User: What is the target, and where does the binder sit on it?

Target sequence: MRPYEVMYILRPDLEEEAIKELVSRFQDVVTSRGGEITQLNEMGRRRLAYKIDHFREGYYVVMNFNSDPEASTELDRVLKISDAVIRHMIIRDDE

Starting binder sequence: SKETMKKLAKKFVKLAGKNPLEAKKIIKKMVELAKEMPEEEWKEVKKEIKELVEERGEELKEKGKEDEFSALAILFNQLLDSVDQ

Predicted starting complex, target first:
Amino acid sequence: MRPYEVMYILRPDLEEEAIKELVSRFQDVVTSRGGEITQLNEMGRRRLAYKIDHFREGYYVVMNFNSDPEASTELDRVLKISDAVIRHMIIRDDE
Amino acid sequence: SKETMKKLAKKFVKLAGKNPLEAKKIIKKMVELAKEMPEEEWKEVKKEIKELVEERGEELKEKGKEDEFSALAILFNQLLDSVDQ
Repeated sequence: MRPYEVMYILRPDLEEEAIKELVSRFQDVVTSRGGEITQLNEMGRRRLAYKIDHFREGYYVVMNFNSDPEASTELDRVLKISDAVIRHMIIRDDE
Repeated sequence: SKETMKKLAKKFVKLAGKNPLEAKKIIKKMVELAKEMPEEEWKEVKKEIKELVEERGEELKEKGKEDEFSALAILFNQLLDSVDQ
């Protein structure tokens, strides 16, 4: 297993319940494939000082996890197809 | 110093889309330096960094390099959030 970090930004117009469901869903993608969540930081609604795709606000989440590459690849796929995700980035956090 | 920060910013915009892990390390250094800078000095340098990021961002969008743009935009917003709160 290798350490990963994902940062994703959710649309600002989501209600709290929808945000919690999405965050849980992305965690489940990792855990259902034998991964382990090591840290989850819901940074919350932030003004995007550098706006993205006309959004001036977004809900920031940073999640650290240990997994095999398969779980990271599937998480990337799920984030890409989610209408609620403005942008995301996955990094292998092993230097 | 302002000059060190400008060098790091130029490195950041080159690497953000191509080597995000290394670009993140640069962001961490930039955060540390920014927190040690006088507020007025940071405000001036921040404006210059934003111009570099905007120029690179437009270039990446024009070339259709969306994943590289995502890395640039995410990391730059992380820099600003970490320094300015």

Expert: The target is bS6, a protein of the small subunit of the bacterial ribosome. Its site combines strand residues, including M7, R87, M89 and I91, with a loop carrying L48, A49 and Y50. The 85-residue minibinder meets it mainly through helix 4, with help from helices 2 and 3. Every structure and effect on binding here is computed, not measured.

User: Does binding get worse or better with the binder swap L80V?

Expert: Far better, the predictions say. Position 80 on helix 4 rests against target A49 as either leucine or valine. With valine, binder F76 also reaches A49, and binder K50 hydrogen bonds to its backbone. The shorter side chain may let the target loop settle closer. L80V is carried forward.

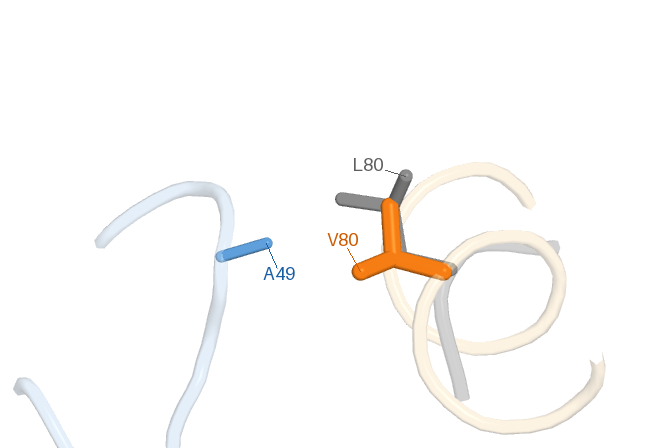
L80V beside target A49, with the old side chain gray, the new one orange and target residues blue. Dashes in these pictures mark polar contacts in a single prediction; a bond that most other predictions lack is treated as absent in the text.

User: Does L21N gain or lose affinity compared with the best design so far?

Expert: Neither; predicted affinity is about the same. On helix 2, leucine lies against target I91, whereas asparagine hydrogen bonds to the backbone of target R92. The polar contact may offset the lost nonpolar one. The swap is not kept.

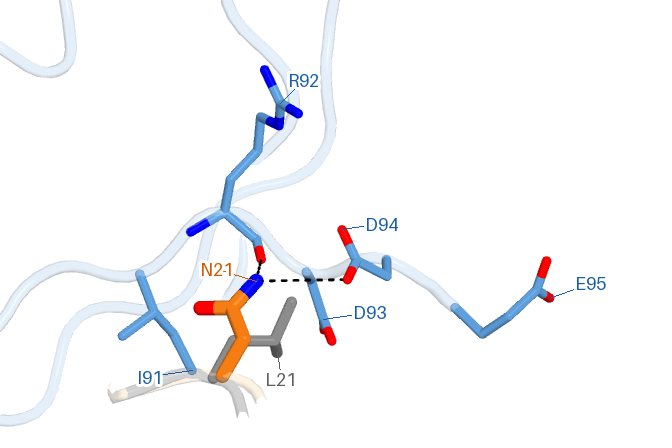
L21N with target I91, R92, D93, D94 and E95.

User: Which binds more strongly, the V53E variant or the best design so far?

Expert: The best design so far, by a large predicted margin. V53 on helix 3 sits against target Y50, and with glutamate the binder has no reliable modelled placement. Burying a charge against that aromatic ring is probably costly. Valine stays.

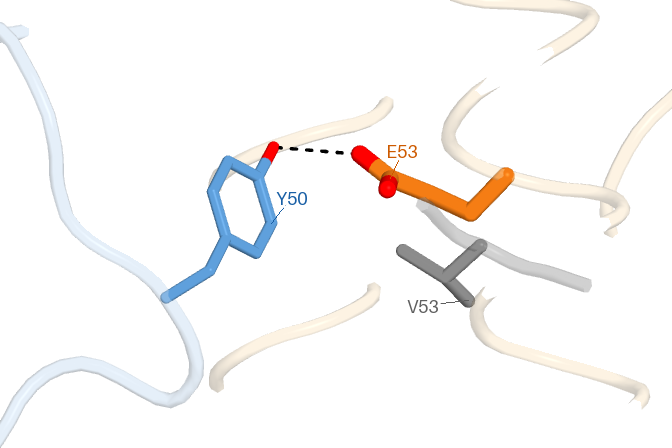
V53E with target Y50.

User: With E66L, does the binder become less sticky toward the target?

Expert: Yes, far less sticky in the prediction. E66 on helix 4 makes a salt bridge and a backbone hydrogen bond to target R87, while leucine holds no consistent contact. A nonpolar side chain seems a poor partner for this arginine, and E66 stays.

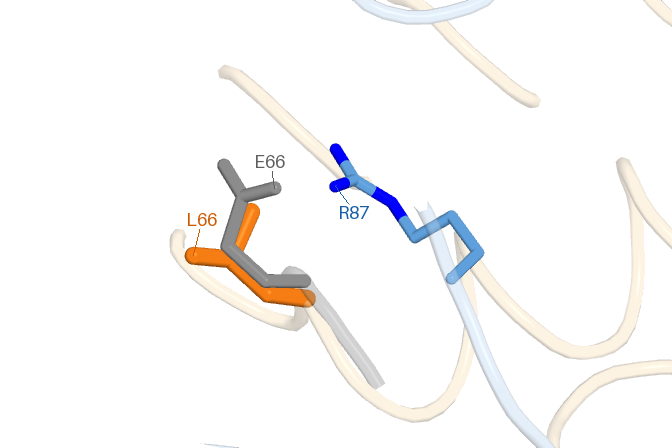
E66L with target R87.

User: Does S70E show enhanced affinity over the best design so far?

Expert: No, predicted affinity is greatly diminished. S70 on helix 4 nestles against target R87 and hydrogen bonds to it, but the variant cannot be placed with confidence. Although glutamate could pair with arginine, it may be too long for this space. Serine stays.

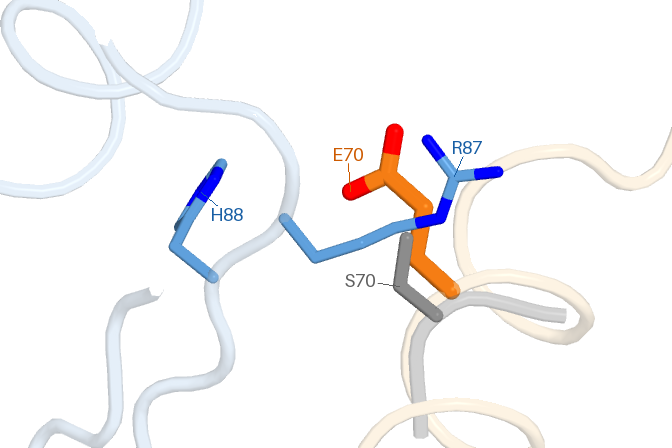
S70E with target R87 and H88.

User: What does Q78S do to complex formation?

Expert: Complex formation is predicted to be favoured. Glutamine on helix 4 leans on target M7, while serine only grazes target Y60. The contacts don't explain the gain, though removing a long polar side chain from a nonpolar surface might help. Q78S joins L80V.

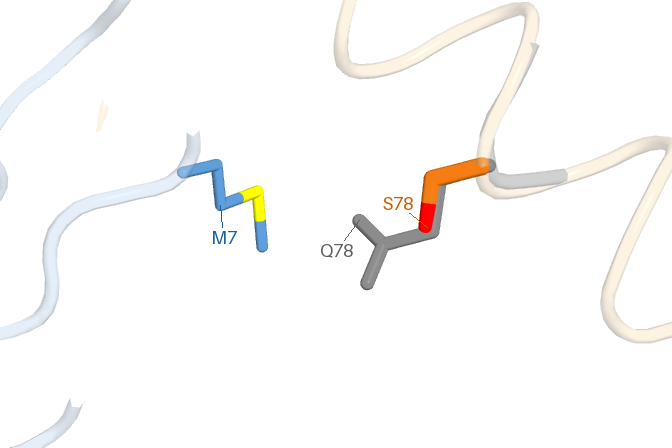
Q78S with target M7.

User: Is binding worse or better with S70Q?

Expert: Far worse, according to the prediction. Serine's close, hydrogen-bonded fit with target R87 gives way to an uncertain binding arrangement. Neutral glutamine fares badly as glutamate does, which points to size more than charge. The swap is dropped.

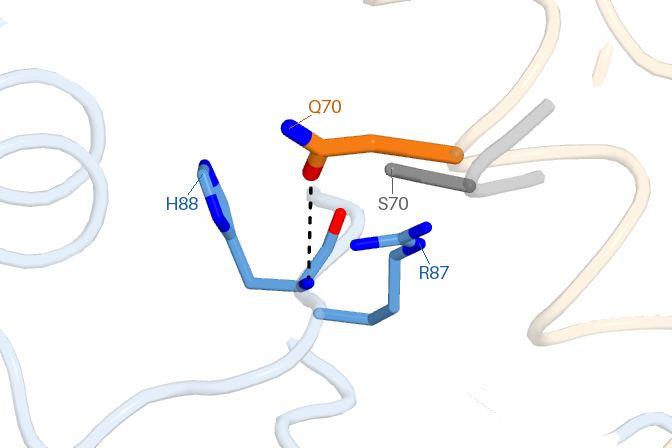
S70Q with target R87 and H88.

User: Does the variant with K50L and S78M gain or lose affinity?

Expert: It is predicted to gain affinity. On helix 3, position 50 trades lysine's hydrogen bond to the target A49 backbone for leucine's contact with target Y50. Where binder S78 only brushes target Y60, methionine lies against both Y60 and M43. Binder L21 also reaches target E95. Added nonpolar contact plausibly helps, but neither swap can be credited alone. Both are carried forward.

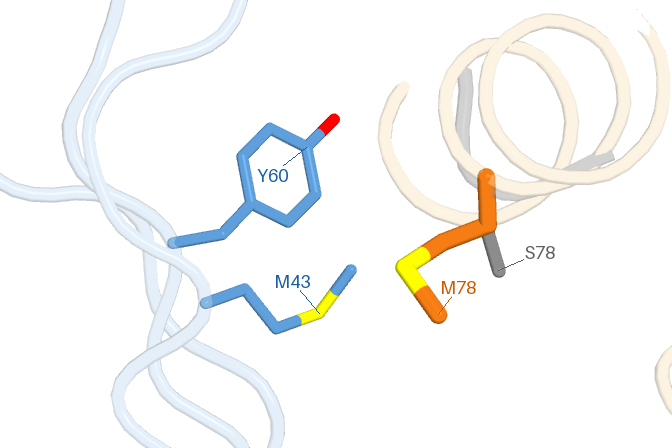
S78M with target M43 and Y60.

User: How does S82A rank against the best design so far?

Expert: They look equivalent in the prediction. Neither serine nor alanine at this helix 4 position keeps contact with the target, so there seems little to gain or lose. S82 stays.

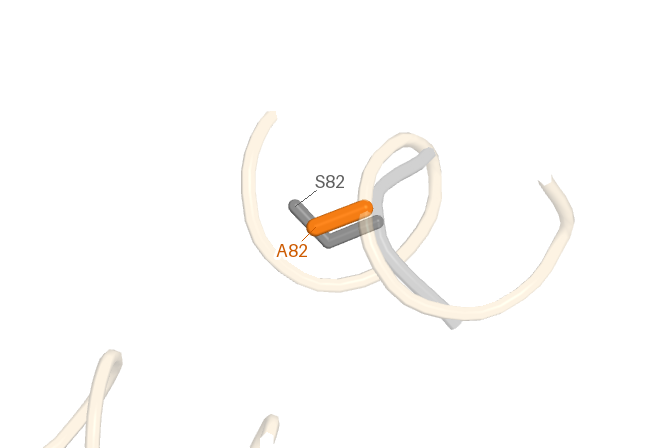
S82A, with no target residue close enough to draw.

User: Do I74L and N77Y together make the binder less sticky?

Expert: Yes, it is expected to be far less sticky. Both sit on helix 4. Leucine keeps isoleucine's target neighbours: M7, I9, R87, H88 and M89. Tyrosine touches target L48 and Y60, but loses asparagine's hydrogen bonds to the backbone of target A49 and Y50. Binder E66 also loses its backbone bond to target R87, and binder F76 and M78 part from target A49 and Y60, respectively. New contacts from binder F69 to target I52 and binder D81 to target M43 apparently don't compensate. The lost loop bonds are a plausible cause, though the swaps aren't separated. Neither is kept.

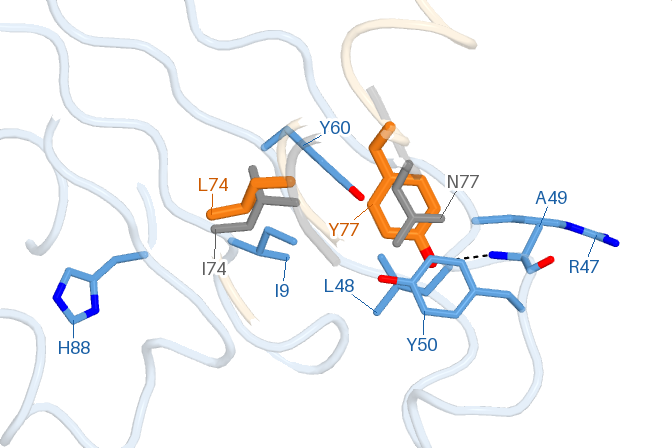
I74L and N77Y with target I9, L48, A49, Y50, Y60 and H88.

User: Does V80L enhance affinity over the best design so far?

Expert: No, computed affinity is diminished. Leucine still meets target A49, but binder E54, I74 and F76 lose touch with target Y50, I9 and A49, respectively. This reversal supports the idea that the longer side chain holds its neighbours away from the target. Valine stays.

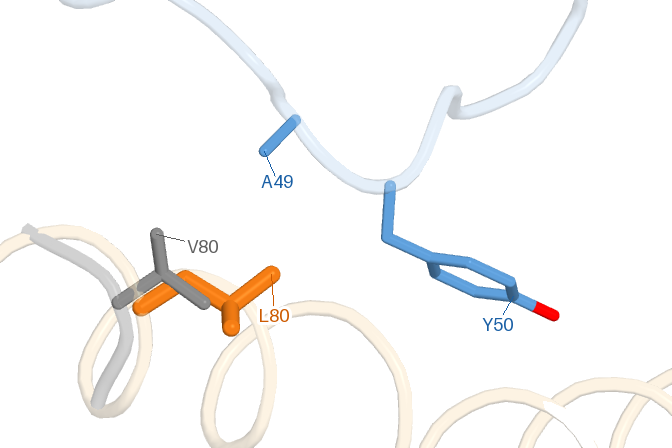
V80L with target A49 and Y50.

User: How do V13L and P20A together affect complex formation?

Expert: They are predicted to leave it about the same. Position 13 on helix 1 has no lasting target contact either way, and alanine on helix 2 meets target I91 as proline does. Binder F76 loses its contact with target A49 at no evident cost. Neither swap is kept.

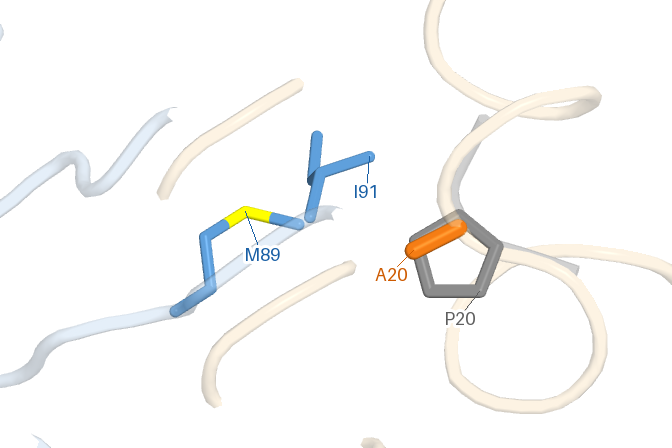
P20A with target M89 and I91.

User: Does binding get worse or better with N77W?

Expert: It is predicted to get far worse. Asparagine tucks against target L48 and Y50 and bonds to the backbone of A49 and Y50. Tryptophan instead touches target M43, R46, A49 and Y60 and bonds to the R47 backbone. Binder L21, A73 and M78 lose contact with target E95, Y50 and Y60, respectively. A small amide can both donate and accept hydrogen bonds, and a bulky ring probably cannot reproduce that fit, which would also account for the N77Y variant. N77 stays.

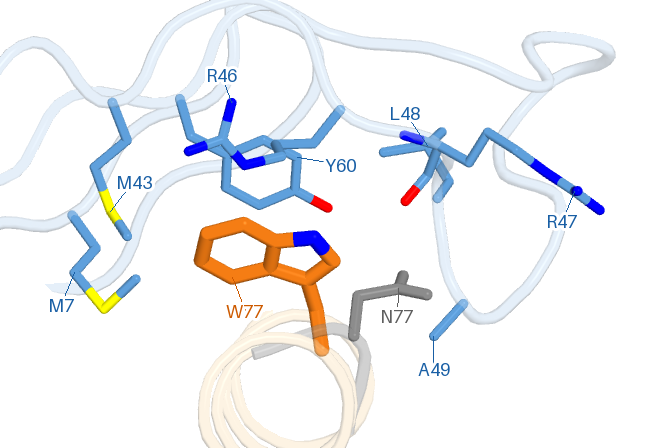
N77W with target M43, R46, R47, L48, A49 and Y60.

User: Does E66D gain or lose affinity?

Expert: Neither; modelled affinity is conserved. The shorter aspartate loses the salt bridge to target R87 but keeps the backbone hydrogen bond, suggesting the salt bridge is dispensable. The design retains E66.

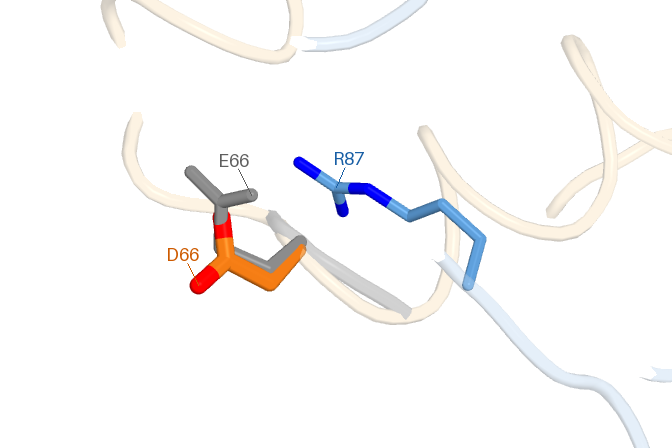
E66D with target R87.

User: Which binds more strongly, the variant with L75V and F76L or the best design so far?

Expert: The best design so far is predicted to be much stronger. On helix 4, L75 covers target M7 and M89, and F76 covers target A49 and Y50. With both shrunk, the binder finds no dependable placement. Thinner packing over strands and loop may be the reason, but either swap could be responsible. Both are dropped.

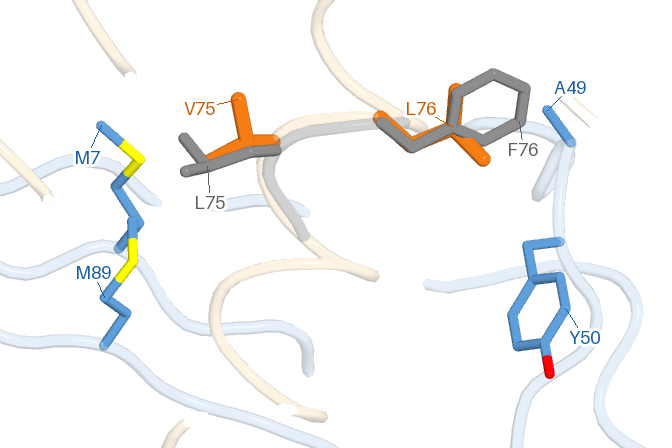
L75V and F76L with target M7, A49, Y50 and M89.

User: With E22K and E66D, does the binder become less sticky?

Expert: No, it is modelled as about equally sticky. Position 22 on helix 2 makes no regular target contact with either charge, and D66 again keeps the backbone bond to target R87 without the salt bridge. Neither swap is carried forward.

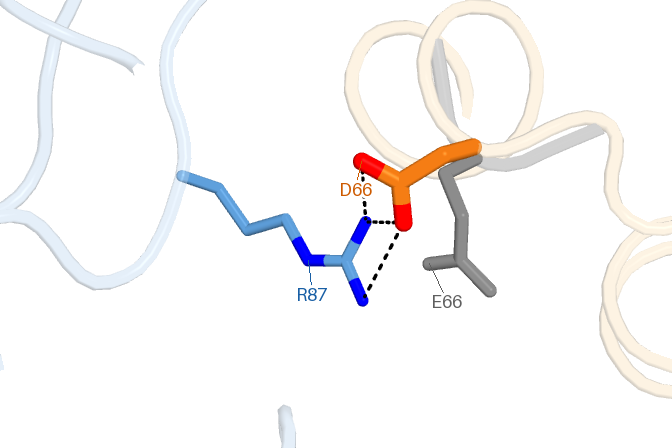
E66D beside target R87.

User: Does M5L show enhanced affinity?

Expert: No, predicted affinity is comparable. This exchange of nonpolar side chains lies on helix 1, and neither engages the target consistently. M5 stays.

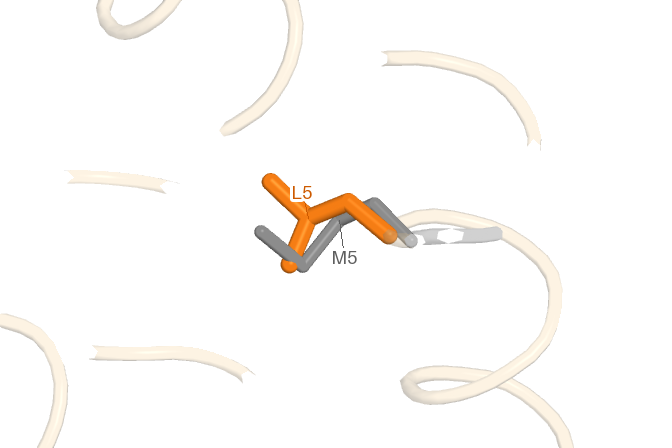
M5L, with no target residue close enough to draw.

User: What does P20A alone do to complex formation?

Expert: It is predicted to have little effect. Alanine preserves the contact with target I91, while binder L21 slips away from target E95. Proline's ring seems unnecessary for this contact, but the swap brings no clear gain and is not kept.

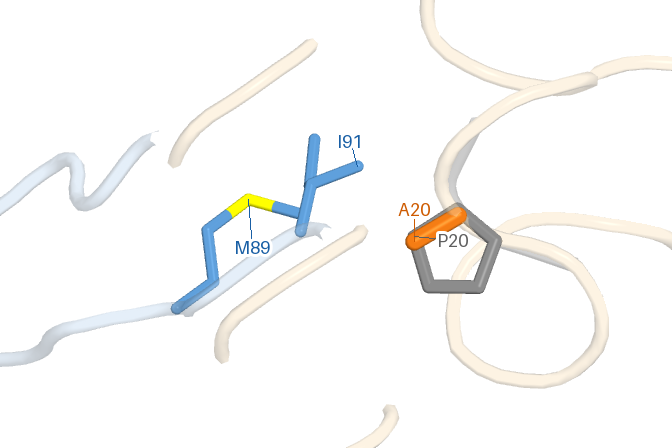
P20A beside target M89 and I91.

User: Is binding worse or better with E66Q?

Expert: Most likely neither, going by the prediction. Glutamine keeps the backbone bond to target R87 and replaces the salt bridge with a hydrogen bond. Since aspartate and glutamine are tolerated and leucine is not, polarity seems to matter here more than charge. E66 stays.

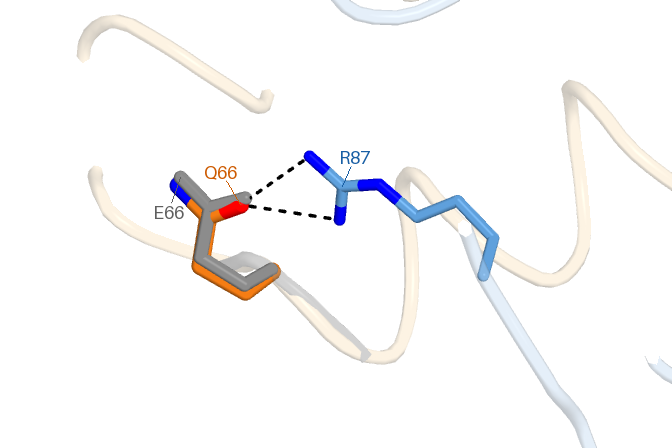
E66Q with target R87.

User: Which design comes out best overall?

Expert: The one carrying K50L, Q78M and L80V relative to the start. It is predicted to bind far better than the starting design, and its interface is modelled with confidence.

Its sequence: SKETMKKLAKKFVKLAGKNPLEAKKIIKKMVELAKEMPEEEWKEVKKEILELVEERGEELKEKGKEDEFSALAILFNMLVDSVDQ

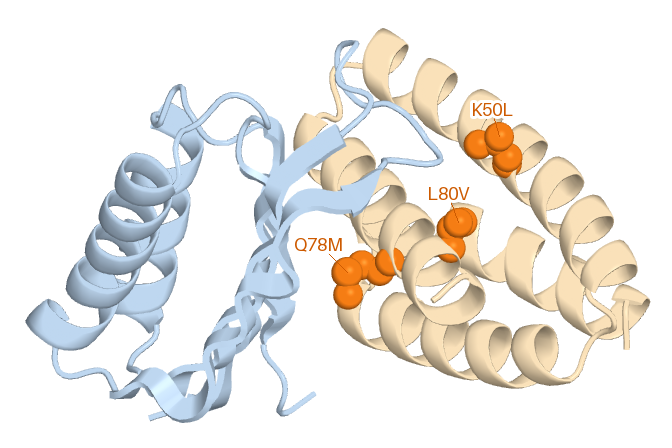
The whole final complex, with the target pale blue, the binder pale orange and the side chains that differ from the start as orange spheres.

User: What does this target want from a binder?

Expert: The predictions favour a closely seated helix 4, with nonpolar side chains among well-fitted polar ones. Binder I74 and L75 cover the strands around target M7 and M89, while binder V53 and F76 meet target Y50. Binder L50 and M78, favoured as a pair, add contact with target Y50, M43 and Y60. Beside target A49, valine is preferred to leucine at binder position 80.

Among the binder's polar positions, the predictions favour asparagine at 77 to bond with the target loop's backbone. Facing target R87, they favour a small serine at 70 and a polar side chain at 66, whether glutamate, aspartate or glutamine. The swaps tried at binder positions 5, 13, 20, 21, 22 and 82 make little difference.

They argue against glutamate at binder position 53, leucine at 66, long side chains at 70, bulky aromatics at 77, and shrinking 75 and 76 together.